Tuning a helical minibinder against an LprI domain

The target is the lysozyme inhibitor LprI N-terminal domain-containing protein from Neptuniibacter, possibly one domain of it: MRSAILTAALLLSTHANADKWDFMVCDAFTDSAEKRQCISKAKAKIHKERTQAELLKKSEERLAAEKQRHKSSTSSSVVYSKKCKDNFTCWVNEKSNMLEDMDAKIACSKAIQMHAKYQHKWSGMKYPRFYRPTSGMHPLTVGYGGDNIMFQNGFGVWQPHSYLCWYDYLQNSIISVSVIPGKGRH

The starting design is a 63-residue minibinder: MLTLEELEEIKVLLKKAHRKAFEIKESDGEKAEQAERIMKHLIFIYLAVHAEIDEVEAALAAQ

Predicted structure:
Amino acid sequence: MRSAILTAALLLSTHANADKWDFMVCDAFTDSAEKRQCISKAKAKIHKERTQAELLKKSEERLAAEKQRHKSSTSSSVVYSKKCKDNFTCWVNEKSNMLEDMDAKIACSKAIQMHAKYQHKWSGMKYPRFYRPTSGMHPLTVGYGGDNIMFQNGFGVWQPHSYLCWYDYLQNSIISVSVIPGKGRH
Amino acid sequence: MLTLEELEEIKVLLKKAHRKAFEIKESDGEKAEQAERIMKHLIFIYLAVHAEIDEVEAALAAQ
């Protein structure tokens, strides 16, 4: 309880201070075109940081809501669709033919890429693996995973990362995103 | 510039059209190839709408 509150307050304080410094640096430019470019870059950086914070906050809120629904329901049977009935793999393959699957993968890709401090690049087929929901998740959830993204560090070195994006098809939103350095970590 | 609300509405309509074409593809083998071609076109338009959303969001962030 106390550590969670302190963590949230520290993150908010640090973010506000960083925003102030990002804009104040632009006052060093006397040329108006250079100053406008500096301000534009600062705004883009702040937007990216706020988007990442927003995604994290939303994923935490959705995870908490999912746990509460699970606590009130011990449902034992799942019907995914008329064709697939209780077959998860059939249902995921069905989704791969739908724009809802594209929505999920676009949202997941944006959230995964936002973990990069610098550049990122994808290699090969995105989301080569999918995972069944764990206990505490709604059954209409899919985990989209892989290890075919590279993040550039502050020295320009490309480092592979493993990712896992939990998507809830009932709410059409991301539950959580995990990005860990290294291949094969999920 | 289109609003995010307008673009999201267009996405909803595209999903309905794509689902309809998919249902035809699965239920009528004679029409399946034509329905699949329509689905592929709808996918390109859908991706274009996502690109427009990205541009609108970028413009709002630059303000």

The target's site comprises helical residues Glu94, Asn97, Leu99, Glu100, Met102, Asp103, Ile106 and Lys110, plus loop residues Lys83 and Met98. All structures and binding effects here are computed, and none has been tested experimentally. Each variant is built on, and compared with, the current lead, initially the starting design.

Q: What happens when the binder's tyrosine 46, in helix 2, changes to aspartate?

A: Predicted affinity falls. Tyr46 rests against the target's Leu99 and Asp103 and hydrogen-bonds to the latter. The variant cannot be placed reliably, but aspartate probably gives up the ring's packing while putting negative charge beside Asp103.

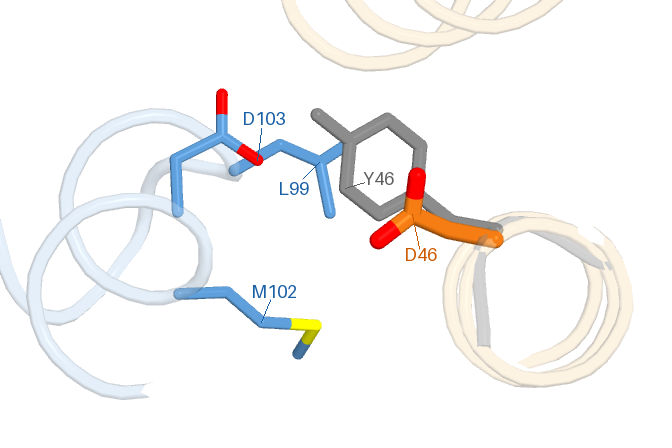
Tyrosine 46 to aspartate overlaid on the earlier pose, with the old side chain gray, the new one orange, and target Leu99, Met102 and Asp103 blue. Here and below, any dashes link polar atoms that lie close in one sampled model; the text goes by what most predictions agree on, which may be fewer bonds.

Q: What about aspartate 54 to leucine with alanine 61 to serine, both in helix 2?

A: The variant underperforms in silico, and its pose is uncertain. Asp54 forms a salt bridge with the target's Lys110, which leucine cannot do, whereas Ala61 only grazes the target's His47. Losing the bridge is the likelier cause, though neither substitution is tested alone.

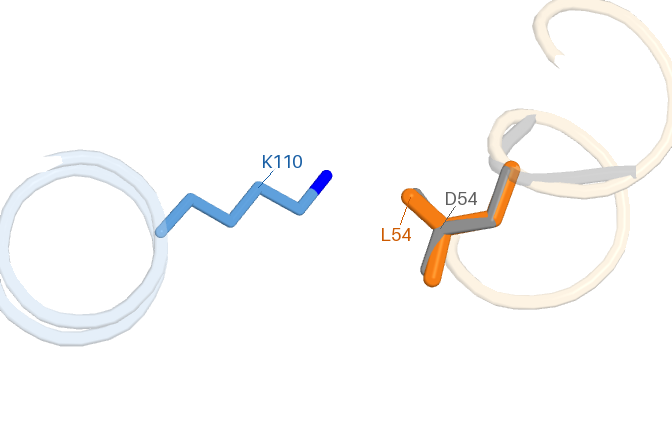
Aspartate 54 to leucine near target Lys110, overlaid on the earlier pose.

Q: How does lysine 15 to valine in helix 1 fare alongside glutamate 57 to tyrosine in helix 2?

A: The pair is expected to hurt. Lys15 lies against the target's Leu99 and pairs with Asp103, while Glu57 has no lasting contact. No dependable pose emerges, but valine's lack of reach and charge is a plausible cause.

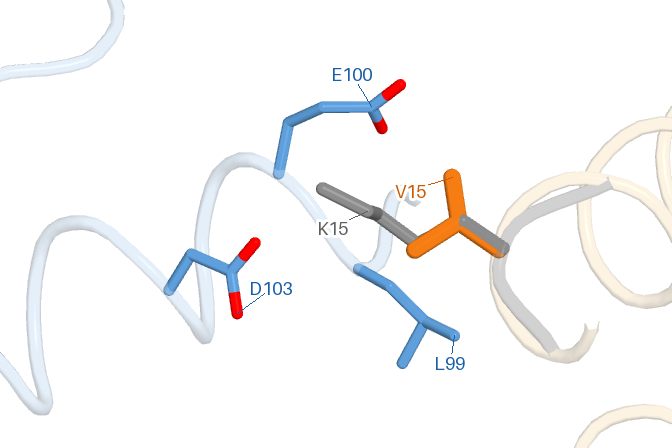
Lysine 15 to valine near target Leu99, Glu100 and Asp103, overlaid on the earlier pose.

Q: What follows from changing phenylalanine 22 to tyrosine in helix 1?

A: Predicted affinity rises, and this variant becomes the current lead. Both rings pack against the target's Asn97 and Met98, so the contacts do not explain the gain. The added hydroxyl may suit this partly polar edge of the site.

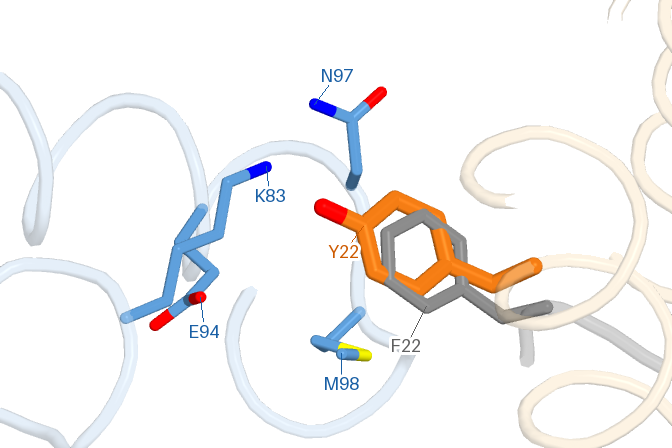
Phenylalanine 22 to tyrosine with target Lys83, Glu94, Asn97 and Met98.

Q: Suppose lysine 11 changes to threonine and leucine 14 to proline, both in helix 1?

A: The variant is predicted to bind far more weakly and has no reliable pose. In the current lead, Lys11 only brushes the target's Asp103, and Leu14 its Leu99. Such light contacts suggest a structural cause: proline lacks the backbone NH that a helix needs. Losing lysine's charge could also contribute.

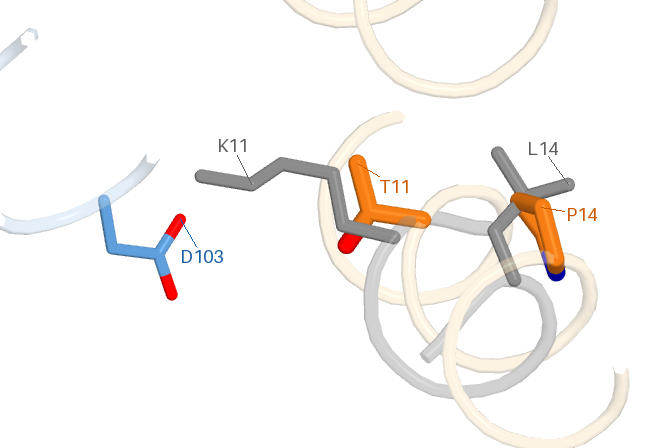
Lysine 11 to threonine and leucine 14 to proline with target Asp103, overlaid on the earlier pose.

Q: How does helix 2 take leucine 47 to valine plus histidine 50 to lysine?

A: Predicted affinity falls sharply, leaving the binding mode unresolved. Leu47 packs against the target's Met102, and His50 against Ile106. Valine may be too short to reach, and lysine may pack poorly or be repelled by the target's Lys110. Their effects cannot be separated.

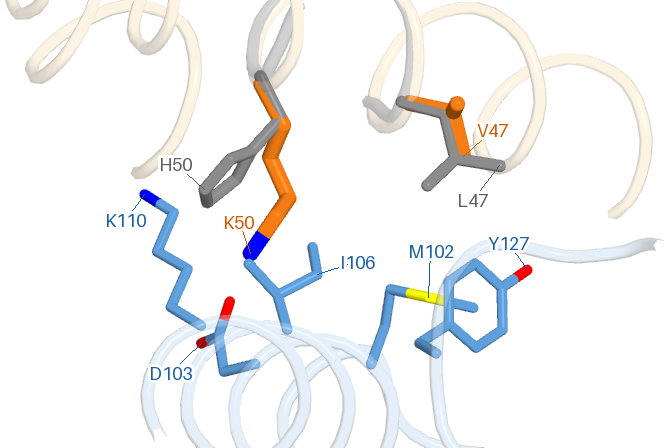
Leucine 47 to valine and histidine 50 to lysine with target Met102, Asp103, Ile106, Lys110 and Tyr127, overlaid on the earlier pose.

Q: What comes of arginine 19 to lysine in helix 1 with tyrosine 46 to tryptophan?

A: This combination underperforms in silico. Arg19's salt bridge with the target's Glu100 dwindles to a faint touch with lysine. Trp46 keeps tyrosine's packing on Leu99, Met102 and Asp103 and reaches Ile106, but loses the hydrogen bond to Asp103. Elsewhere in the binder, Lys15 gains contact with Glu100 and Leu47 leaves Met102. The weakened charge pairing or the bulkier ring could be responsible.

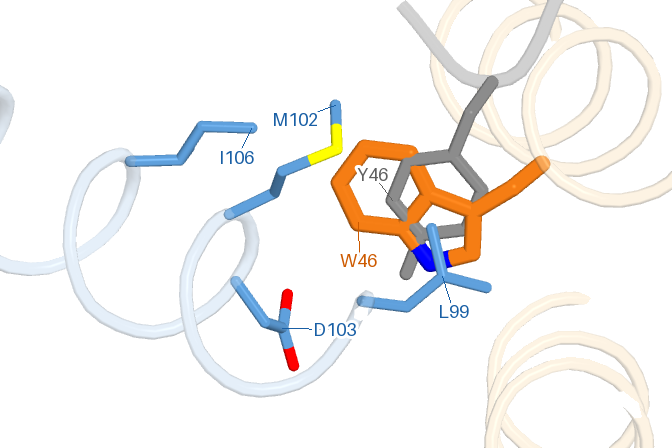
Tyrosine 46 to tryptophan with target Leu99, Met102, Asp103 and Ile106.

Q: And lysine 15 to glutamate together with tyrosine 46 to arginine?

A: Much weaker binding is predicted, with no trustworthy pose. Both original residues contact the target's Leu99 and Asp103. Glutamate would turn Lys15's attraction to Asp103 into repulsion, while arginine would replace an aromatic ring with a charged group beside hydrophobic Leu99 and Met102. Either or both may matter.

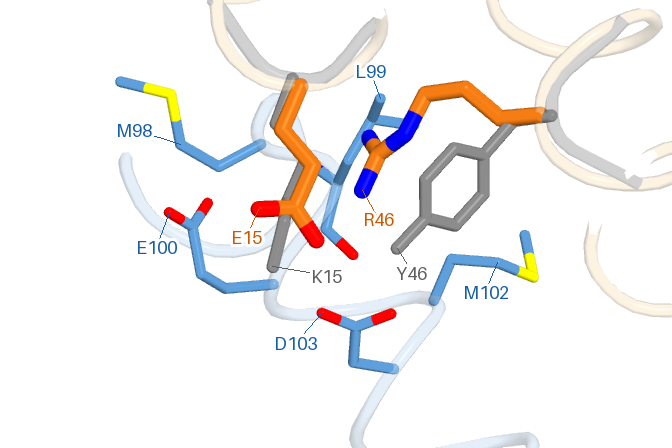
Lysine 15 to glutamate and tyrosine 46 to arginine with target Met98, Leu99, Glu100, Met102 and Asp103, overlaid on the earlier pose.

Q: What does lysine 15 to arginine do on its own?

A: It is expected to help, and it is carried forward. Arg15 retains the packing on the target's Leu99 and the salt bridge with Asp103, and adds contact with Glu100. Its broad, positive guanidinium group probably suits this acidic patch, consistent with the poorer variants carrying valine or glutamate here.

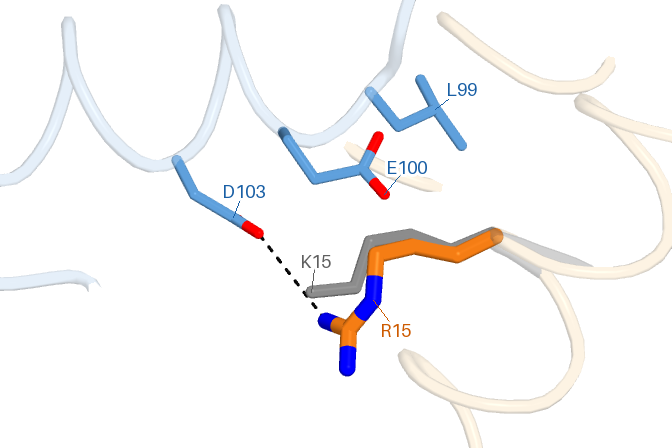
Lysine 15 to arginine with target Leu99, Glu100 and Asp103, the old binder overlaid on the new pose.

Q: What is the effect of histidine 18 to lysine in helix 1?

A: Predicted affinity falls steeply. His18 sits against the target's Met98 and Leu99. The variant's placement is uncertain, but a long, charged side chain seems a poor match for these hydrophobic neighbors.

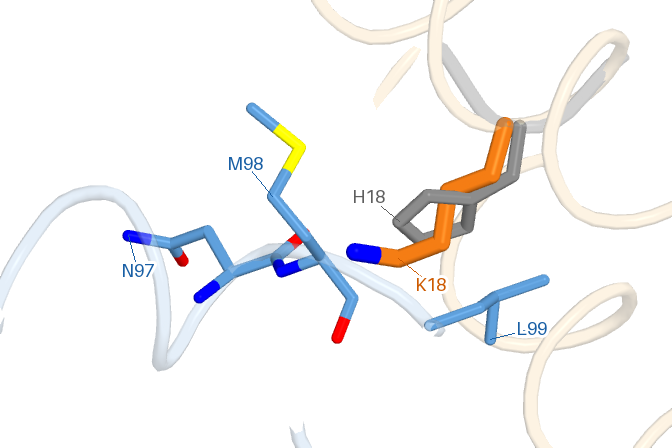
Histidine 18 to lysine with target Asn97, Met98 and Leu99, overlaid on the earlier pose.

Q: How do glutamine 34 to serine and isoleucine 43 to leucine fare in helix 2?

A: The variant outperforms the current lead in silico and replaces it. Position 34 has no persistent target contact before or after. Ile43 packs on the target's Leu99, whereas Leu43 also reaches Met102. Leucine's different branching may fit this hydrophobic patch better, although the pairing leaves the credit uncertain.

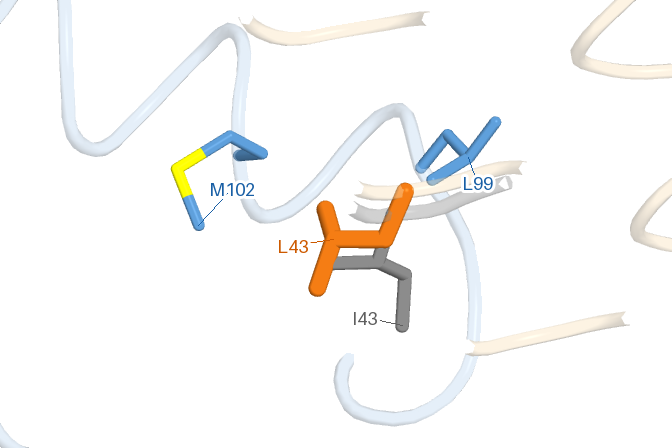
Isoleucine 43 to leucine with target Leu99 and Met102.

Q: What if histidine 18 changes to asparagine, and alanine 48 in helix 2 to glycine?

A: The design is predicted to bind more tightly, and both substitutions are kept. Asn18 gives up histidine's contact with the target's Met98, stays against Leu99, and hydrogen-bonds to the backbone of Asn97. Neither residue at 48 holds a target contact. The binder's Met39 now meets Asn97, while its Arg15 leaves Leu99. A compact, neutral amide may fit where lysine does not, but a contribution from glycine cannot be excluded.

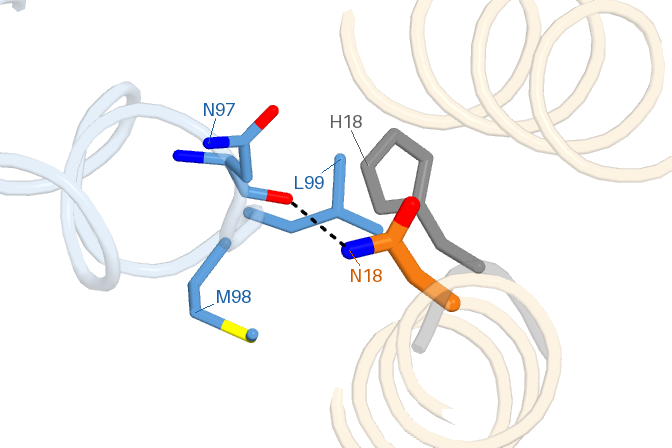
Histidine 18 to asparagine with target Asn97, Met98 and Leu99.

Q: What does tyrosine 46 to phenylalanine do?

A: Predicted affinity is about the same, so the current lead keeps tyrosine. Phe46 loses the hydrogen bond to the target's Asp103, still packs on Leu99 and Asp103, and picks up Met102 as the pose shifts. Given the aspartate result, the ring appears to matter more than its hydroxyl, though the new packing may be compensating.

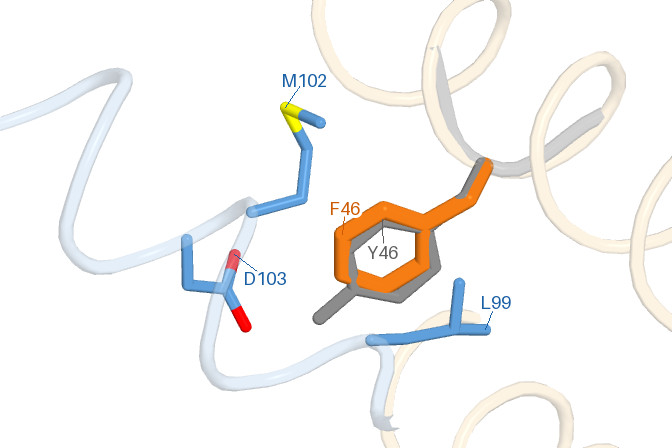
Tyrosine 46 to phenylalanine with target Leu99, Met102 and Asp103, the old binder overlaid on the new pose.

Q: How does arginine 19 to lysine fare with histidine 50 to asparagine?

A: The pair is expected to hurt. Lys19 keeps arginine's contact with the target's Met98 but loses the Glu100 salt bridge. Asn50 preserves histidine's hydrogen bond to Asp103 and its contact with Ile106, but no longer packs against Asp103. Both Lys19 variants lose the bridge and underperform, which implicates that substitution without isolating it.

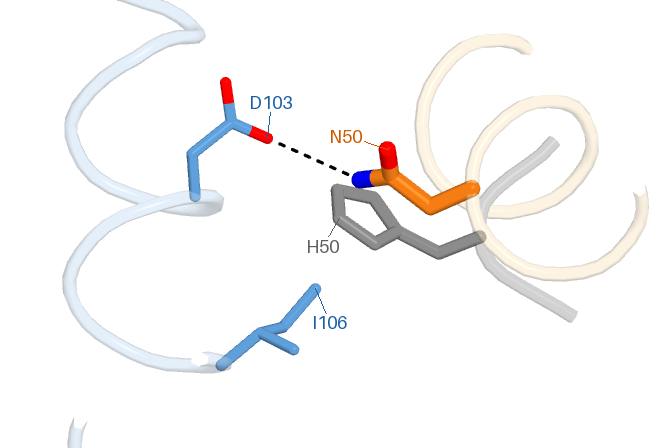
Histidine 50 to asparagine with target Asp103 and Ile106.

Q: What results from leucine 42 to methionine in helix 2?

A: The variant performs about equally in silico and is not adopted. Leu42 only skims the target's Leu99, and Met42 makes no consistent contact, so there is probably little to lose here.

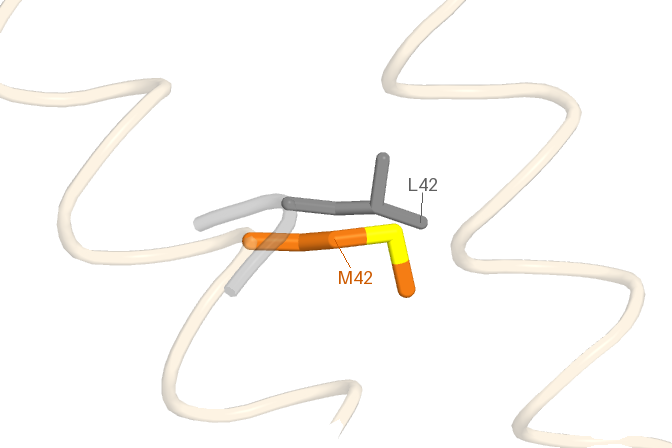
Leucine 42 to methionine, with no target residue close enough to draw.

The best design overall carries Arg15, Asn18, Tyr22, Ser34, Leu43 and Gly48: MLTLEELEEIKVLLRKANRKAYEIKESDGEKAESAERIMKHLLFIYLGVHAEIDEVEAALAAQ

It far outperforms the starting design in silico, and its interface is modeled with confidence.

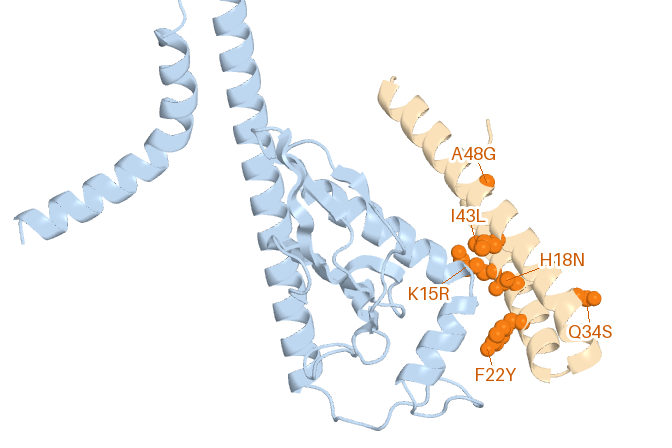
The final complex, with the target pale blue, the binder pale orange, and side chains that differ from the start as orange spheres.

For this target, the predictions favor hydrophobic packing flanked by complementary charges. The target's Leu99 and Met102 suit leucines at binder positions 43 and 47 and a tyrosine or phenylalanine ring at 46. Its acidic Glu100 and Asp103 suit arginines at 15 and 19, supported by Lys11. At one end of the site, the binder's His50 meets Asp103 and Ile106, and its Asp54 pairs with Lys110. At the other, target Asn97 suits a compact hydrogen-bonding residue at 18 and tyrosine at 22, with the binder's Lys25 and Met39 also in contact.

The predictions argue against aspartate at 46 and lysine at 18. More tentatively, since these substitutions come in pairs, they disfavor proline within helix 1, removing or reversing the charge at 15, lysine at 19, tryptophan or arginine at 46, and replacing Leu47, His50 or Asp54 as tried here.